# Designing a minibinder against an Actinokineospora PAS fold-4 protein

The target was a PAS fold-4 domain-containing protein from Actinokineospora.

Target sequence: MTGFSGGGVLEALTCFEQATVVLALCDGPDLVVRTVNAAGRAALGDDLVGGPLPVEGHAEGVAGVLAGADEYRAEGVRVGAATVDAVFRPVRNRDGGVTGVTFEGRLRG

Starting binder sequence: SYNLEKIFESYGYDPNDPDIKELYDRAEKVFNSPPTKETLKELFDFIAKLLREGKAQRLILGLMLLIMHRYGDIIYELIQ

This is the structural model for those sequences.
Amino acid sequence: MTGFSGGGVLEALTCFEQATVVLALCDGPDLVVRTVNAAGRAALGDDLVGGPLPVEGHAEGVAGVLAGADEYRAEGVRVGAATVDAVFRPVRNRDGGVTGVTFEGRLRG
Amino acid sequence: SYNLEKIFESYGYDPNDPDIKELYDRAEKVFNSPPTKETLKELFDFIAKLLREGKAQRLILGLMLLIMHRYGDIIYELIQ
């Protein structure tokens, strides 16, 4: 169980921050970044929060998720200076509307 | 507030799996009422257990985005 000190909070936070994938929470159709893990800050820059996720292309797929599709998955997505294999998933409010997306980006090695 | 049921469904996990059900119940305590340090610790201890077992990783990382967005200041306080 442990090579890592601290309780479950520190363990889970470390896994989130240092995941092998970029993780971001994005609001609305403009994909304004609200939360990003440390892997994302390292790959895409420290000042993402408050601005758009810099995805090149794929607008139709992302619009599908914003309209209610359960995911959009694509390989070789350019995000800023990085290229990732990406998954976008909807964030849903109580009324069932989609308010934004979660983004997972696995960096191409 | 978030629709946790719909969010869990988007990851395709079985809501009748006891571990997914417990994760949902603990997450709901955190998102549907003001969390306490105790409810956050209980949620994170369970998350850490699932991560060690290699279970529900993608769902957990998605939940962590939501948790850190809303409660990040409290979470960083807990690790000090």

Every structure and every effect on binding described here was computed, not measured in an experiment.

## Helices 3 and 4 and the target's hydrophobic face

The first variant was D45Q+L65Y. In the binder, Asp45 hydrogen-bonded to the backbone of the target's Gly8, while Leu65 nestled among the target's Phe16, Leu23, Ala24, Leu25, Thr35 and Thr102. Predicted binding was far weaker than for the starting design, which remained the baseline. The variant could not be placed reliably on the target. Tyrosine may be too bulky for so enclosed a site, though its effect cannot be separated from that of Gln45.

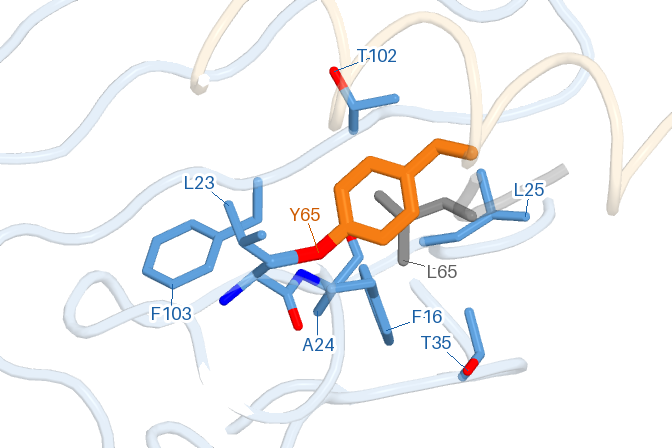
L65Y beside the target's Phe16, Leu23, Leu25 and Thr35, with the old side chain in gray, the new one in orange and target residues in blue. Here and below, any dashes link polar atoms that lie close in one sampled model; the text counts only contacts that most of the models share.

R52G+L78F replaced Arg52, which formed a salt bridge with the target's Glu11, and Leu78, which rested against the target's Val9. It scored far below the baseline. Gly52 made no lasting contact, and Phe78 only grazed the target's Phe4. Both original interactions were gone, and glycine may also have loosened helix 3.

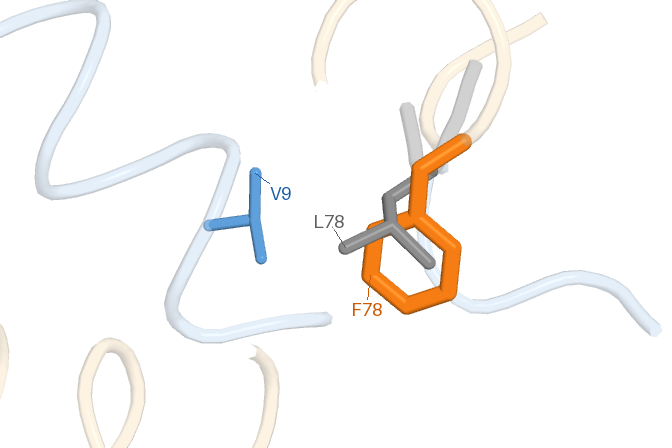
L78F with the target's Val9.

L65M+I75N changed the enclosed Leu65 and Ile75, which lightly brushed the target's Val9 and Leu13. It was a poorer predicted binder. Met65 still reached the target's Phe16, Leu23, Ala24 and Thr102 but not Leu25 or Thr35, and Asn75 held no consistent contact. The binder shifted, with its Tyr2 replacing its Asn3 as the hydrogen-bond partner of the target's Arg92. Methionine may fill the site less snugly, and polar asparagine offers little to a hydrophobic patch.

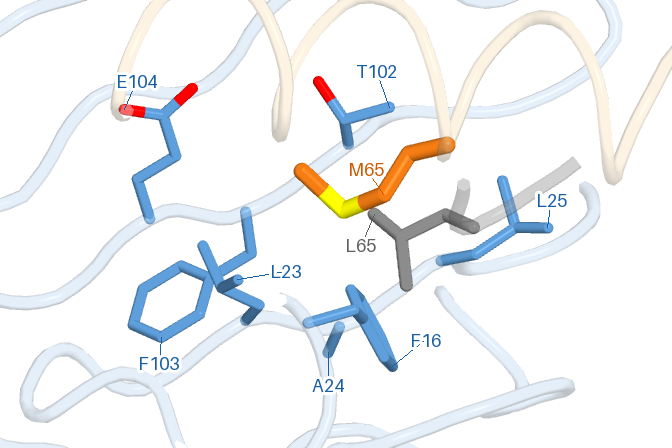
L65M among the target's Phe16, Leu23, Ala24, Leu25 and Thr102.

S10D+L65E put acids in place of Leu65 and of Ser10, which skimmed the target's Asp70, Arg89 and Pro90. The pair was predicted to destabilize the complex severely, and no dependable binding geometry emerged. The likeliest cause was the cost of burying glutamate among largely nonpolar residues, although Asp10 may have contributed.

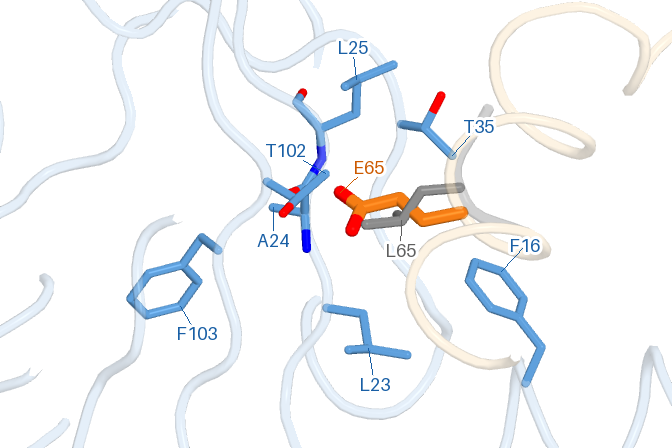
L65E, overlaid on the baseline's pose, with the target's Phe16, Leu23, Leu25 and Thr35.

## Helix 1 and the contacts around the target's helix

In K6Y+D45S, the binder gave up Lys6, which lay against the target's Arg92, and Asp45, the partner of the target's Gly8 backbone. Predicted binding was essentially unchanged, and the baseline was kept. Tyr6 hydrogen-bonded to the target's Asp70 and Arg92 and leaned on Pro90, while Ser45 only brushed Gly7 and Gly8. Gains and losses may have cancelled, or neither position mattered much.

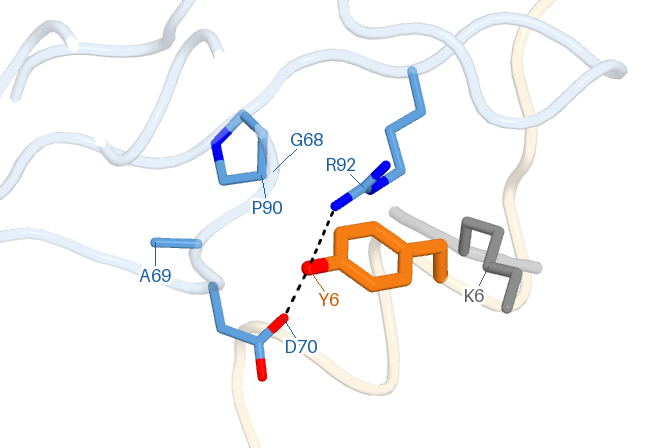
K6Y near the target's Asp70, Pro90 and Arg92.

K6R+A48I altered Lys6 again, along with Ala48, which sat against the target's Gly8 and Glu11. This variant was greatly inferior by the score. Arg6 brought its positive charge close to the target's Arg92, and Ile48 met the target's Glu11 and Ala12. The binder's Asn3 and Asp45 both lost their hydrogen bonds to the target. Repulsion at position 6, crowding at position 48, or both could account for this.

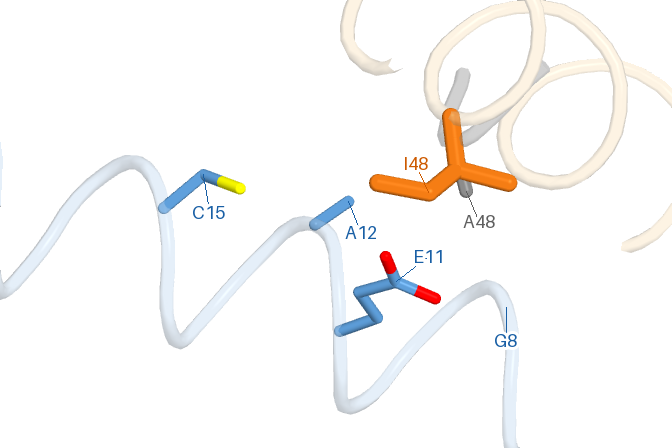
A48I facing the target's Gly8, Glu11, Ala12 and Cys15.

Next came I47L+L61V. Ile47 made only glancing contact with the target's Ala12, whereas Leu61 pressed against the target's Phe16 and Leu23. The variant scored far below the baseline and had no trustworthy placement. Shorter, beta-branched valine may fit poorly where leucine had been, though Leu47 could also have disturbed the binder's own packing.

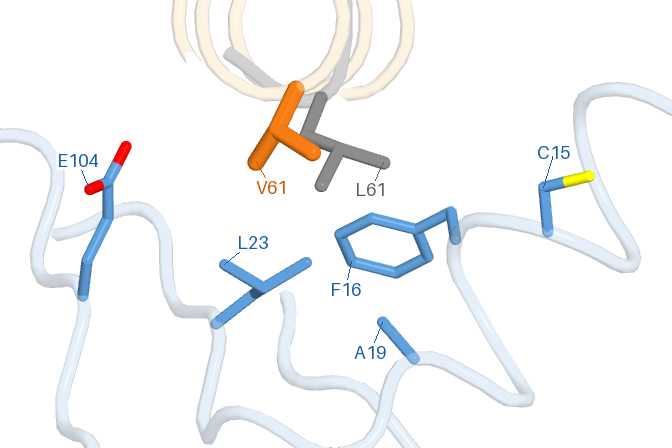
L61V with the target's Cys15, Phe16, Ala19 and Leu23.

Y11W+M64F enlarged Tyr11, which lay along the target's Arg89, and Met64, which touched the target's Ala12 and Phe16. Predicted binding was much weaker, and the binder's position became uncertain. A rigid ring may not fit where flexible methionine did, but the larger Trp11 was also a suspect.

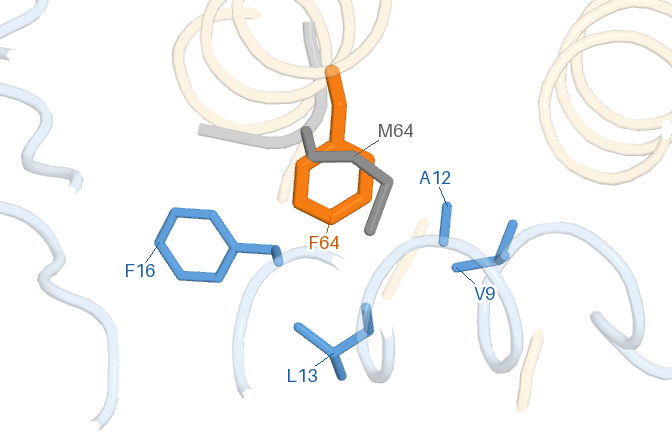
M64F opposite the target's Val9, Ala12, Leu13 and Phe16.

S10L+F44Y replaced the lightly engaged Ser10 and also Phe44, which covered the target's Val9 and Ala12. The result was a far poorer predicted binder, with no convincing docked arrangement. Tyrosine's hydroxyl may have been unwelcome on that nonpolar patch. However, both variants that changed Ser10 fared badly, so position 10 could not be cleared.

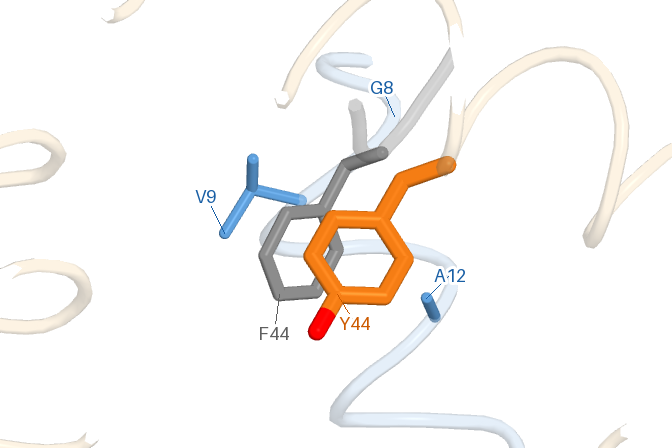
F44Y beside the target's Gly8, Val9 and Ala12.

D45E+R52H tested the binder's hydrogen bond to the target's Gly8 and its salt bridge to Glu11 together. It scored about level with the baseline and was not carried forward. Glu45 merely skimmed the target's Phe4, Gly6 and Gly8, and His52 only grazed Glu11. Both polar links therefore seemed dispensable, which suggests that R52G+L78F had suffered from glycine's flexibility or from Phe78 more than from losing the salt bridge.

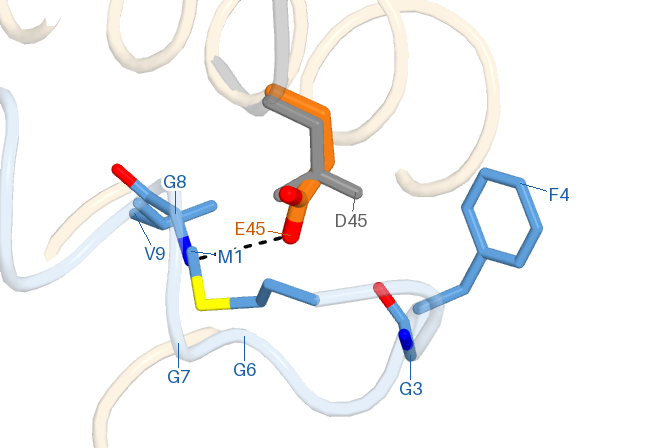
D45E near the target's Phe4, Gly6, Gly7 and Gly8.

## Helix 4 and the target's strands

Y11F+L61I removed the hydroxyl from Tyr11, the neighbor of the target's Arg89, and reshaped Leu61, which touched the target's Phe16 and Leu23. These modest replacements were predicted to destabilize the complex greatly. Phe11 still lay against Arg89, but Ile61 retained only Leu23, and the binder's Tyr76 lost the target's Leu13 and Glu17. As with valine, branching next to the backbone may be unsuitable at position 61.

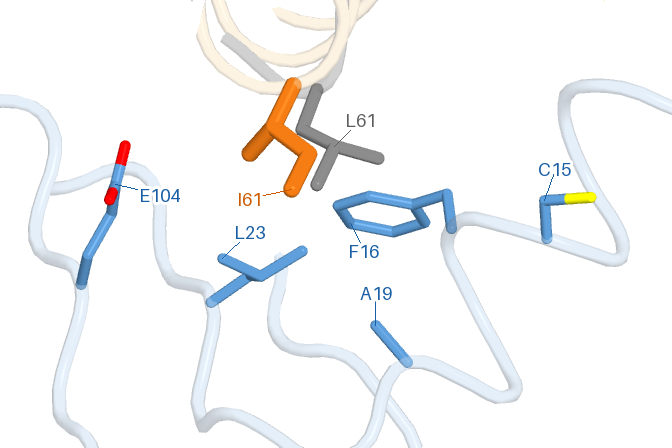
L61I with the target's Cys15, Phe16, Ala19 and Leu23.

L66D+Y76I changed Leu66, which touched the target's Leu25, and Tyr76, which contacted the target's Leu13 and hydrogen-bonded to Glu17. It was far inferior by the score. Asp66 just brushed the target's Val91, and Ile76 found no persistent partner. The binder's Tyr2 and Asn3 also let go of the target, while its Lys6 and Ser10 gained polar contacts. Placing a charge beside hydrophobic residues was plausibly part of the cost.

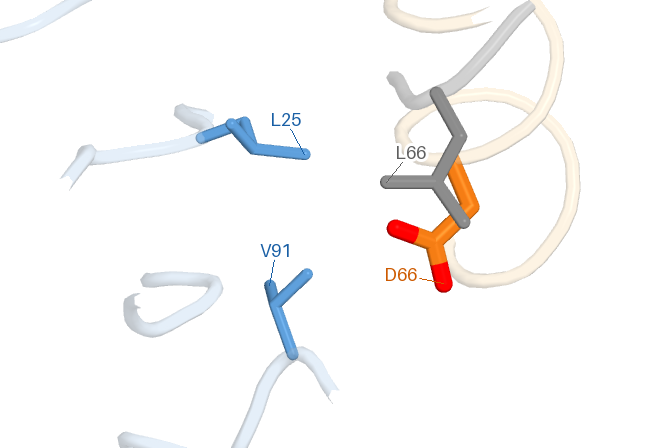
L66D by the target's Leu25 and Val91.

I7F+R58M replaced Ile7, which scarcely reached the target's Arg92, and Arg58, which formed a salt bridge with the target's Glu104 but also sat close to the target's Arg73 and Arg89. Predicted binding was stronger, and this variant became the baseline. Phe7 settled against the target's Thr102, Met58 lay along Glu104, and the binder's Leu66 picked up Val91. Relief of charge repulsion may have outweighed the lost salt bridge, the new ring may have improved packing, or both.

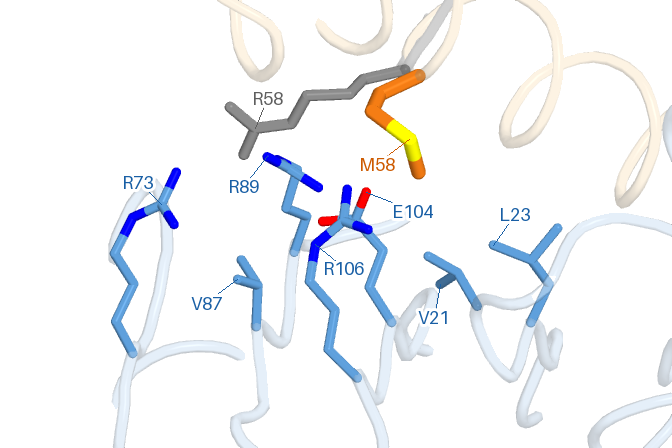
R58M among the target's Arg73, Arg89, Glu104 and Arg106.

L51I+L61I exchanged leucines for their isomer: Leu51 touched the target's Ala12 and Cys15, and Leu61 touched Phe16 and Leu23. The variant scored far below the new baseline. Ile51 added the target's Glu11 and Ile61 added Cys15, each keeping the old partners, so local contacts did not explain the drop. Farther away, the binder's Ser1 and Asn3 lost backbone hydrogen bonds to the target's Arg94 and Arg92. The altered shapes may have changed how the binder sat.

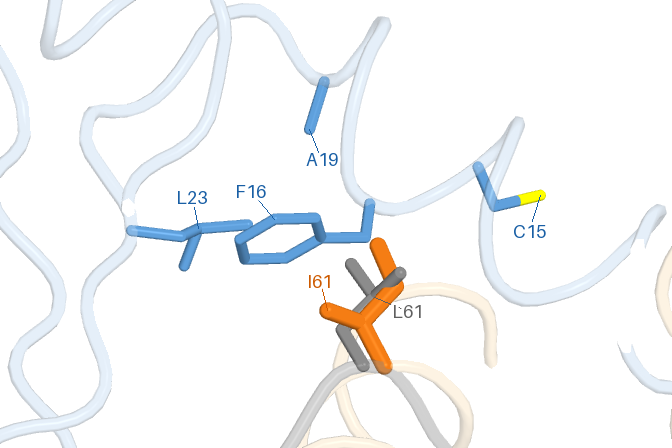
L61I against the target's Cys15, Phe16, Ala19 and Leu23.

Y11W+L65D replaced Tyr11, still against the target's Arg89, and Leu65, which in this baseline both filled its hydrophobic site and made a backbone hydrogen bond to the target's Thr35. Predicted binding was far weaker, and no reliable complex was modelled. Aspartate probably paid the same burial penalty as glutamate, although Trp11 had also appeared in an earlier poor variant.

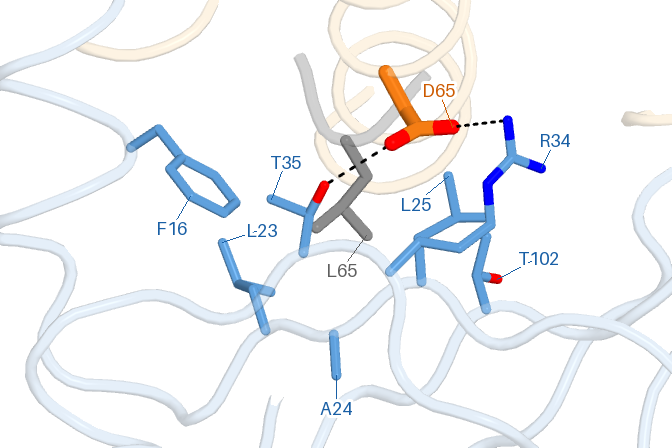
L65D surrounded by the target's Phe16, Leu23, Leu25 and Thr35.

Y11R+L65K put positive charges at those same positions. It too was a much poorer predicted binder that could not be positioned with any certainty. Arg11 might be repelled by the target's Arg89, and the Leu65 site appeared no more hospitable to a positive charge than to a negative one.

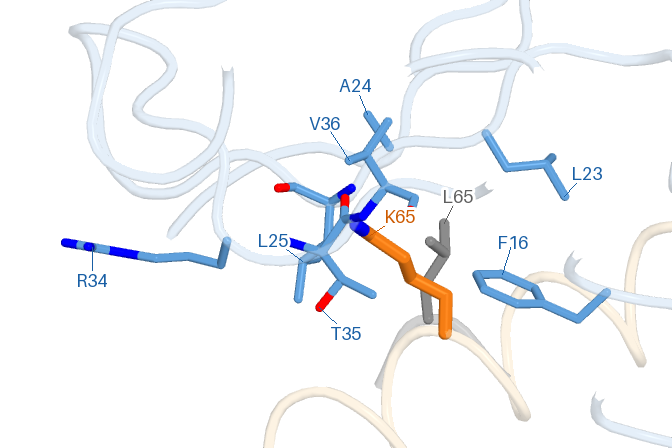
L65K, overlaid on the baseline's pose, with the target's Phe16, Leu23, Leu25 and Thr35.

## The binder's N-terminus and the flanks of the hydrophobic face

N3D+M68I changed Asn3, which lay against the target's Arg92 and shared a backbone hydrogen bond with it, and Met68, which in this baseline touched only the target's Leu13. The variant was superior by the score and became the baseline. Asp3 preserved the same contacts, while Ile68 reached the target's Leu13, Phe16 and Thr35. Broader hydrophobic packing was a plausible reason, as was a negative charge near Arg92, though no salt bridge appeared there.

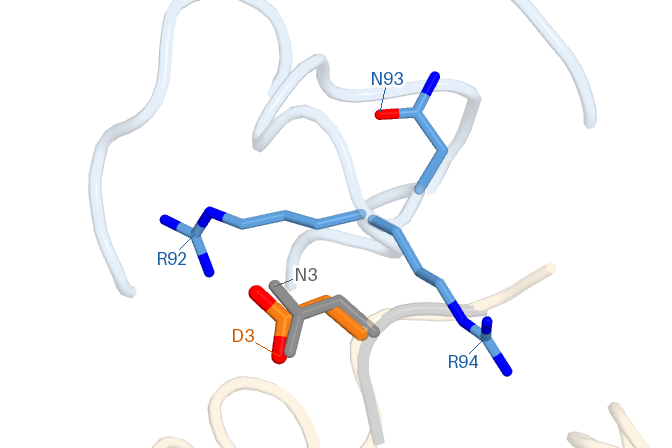
N3D alongside the target's Arg92, Asn93 and Arg94.

F7V+M58R shrank Phe7, which touched the target's Thr102, and restored arginine in place of Met58, which lay along the target's Glu104. It was predicted to destabilize the complex, so the baseline stood. Val7 had no stable contact, and Arg58 regained both the Glu104 salt bridge and its proximity to the target's Arg73 and Arg89. This supported Phe7 and Met58 as a pair without showing which mattered more.

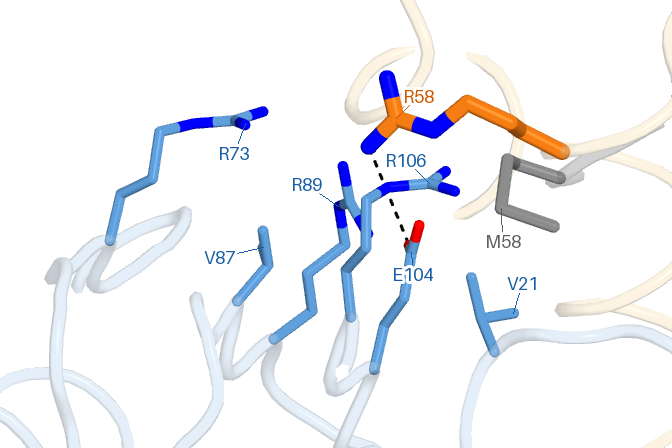
M58R among the target's Arg73, Arg89, Glu104 and Arg106.

## The overall interface

The best design carried N3D+I7F+R58M+M68I. It scored far above the starting design, and its interface was predicted with confidence.

Final binder sequence: SYDLEKFFESYGYDPNDPDIKELYDRAEKVFNSPPTKETLKELFDFIAKLLREGKAQMLILGLMLLIIHRYGDIIYELIQ

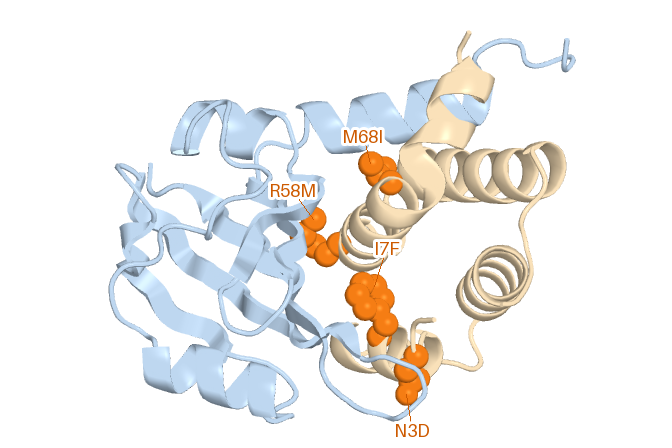
The whole final complex, with the target in pale blue, the binder in pale orange and the side chains that differ from the start as orange spheres.

## What this target wants from a binder

Because replacements always came in pairs, each preference is an inference. Above all, the predictions favor a closely fitted, nonpolar face on the binder's helix 4. Leu65 filled the site formed by the target's Phe16, Leu23, Ala24, Leu25, Thr35 and Thr102, with Leu61, Met64, Leu66 and Ile68 around it. Every variant that replaced Leu65 or Leu61 scored lower, so the predictions favor leucine at both and argue against charge or aromatic bulk at 65 and beta-branching at 61.

Against the target's helix, they favor keeping the binder's Phe44, Leu51 and Leu78, with small Ala48 close to the target's Gly8. The binder's polar positions 45 and 52 looked more forgiving, although glycine at 52 is best avoided.

Near the target's arginines, the predictions favor uncharged Met58 together with aromatic Phe7, and retention of Tyr11 against Arg89. They also favor an N-terminus that pairs its backbone with the target's Arg92 and Arg94, with Asp3 a suitable choice. Variants that put arginine at binder position 6, 11 or 58 all scored lower, even when it made a salt bridge.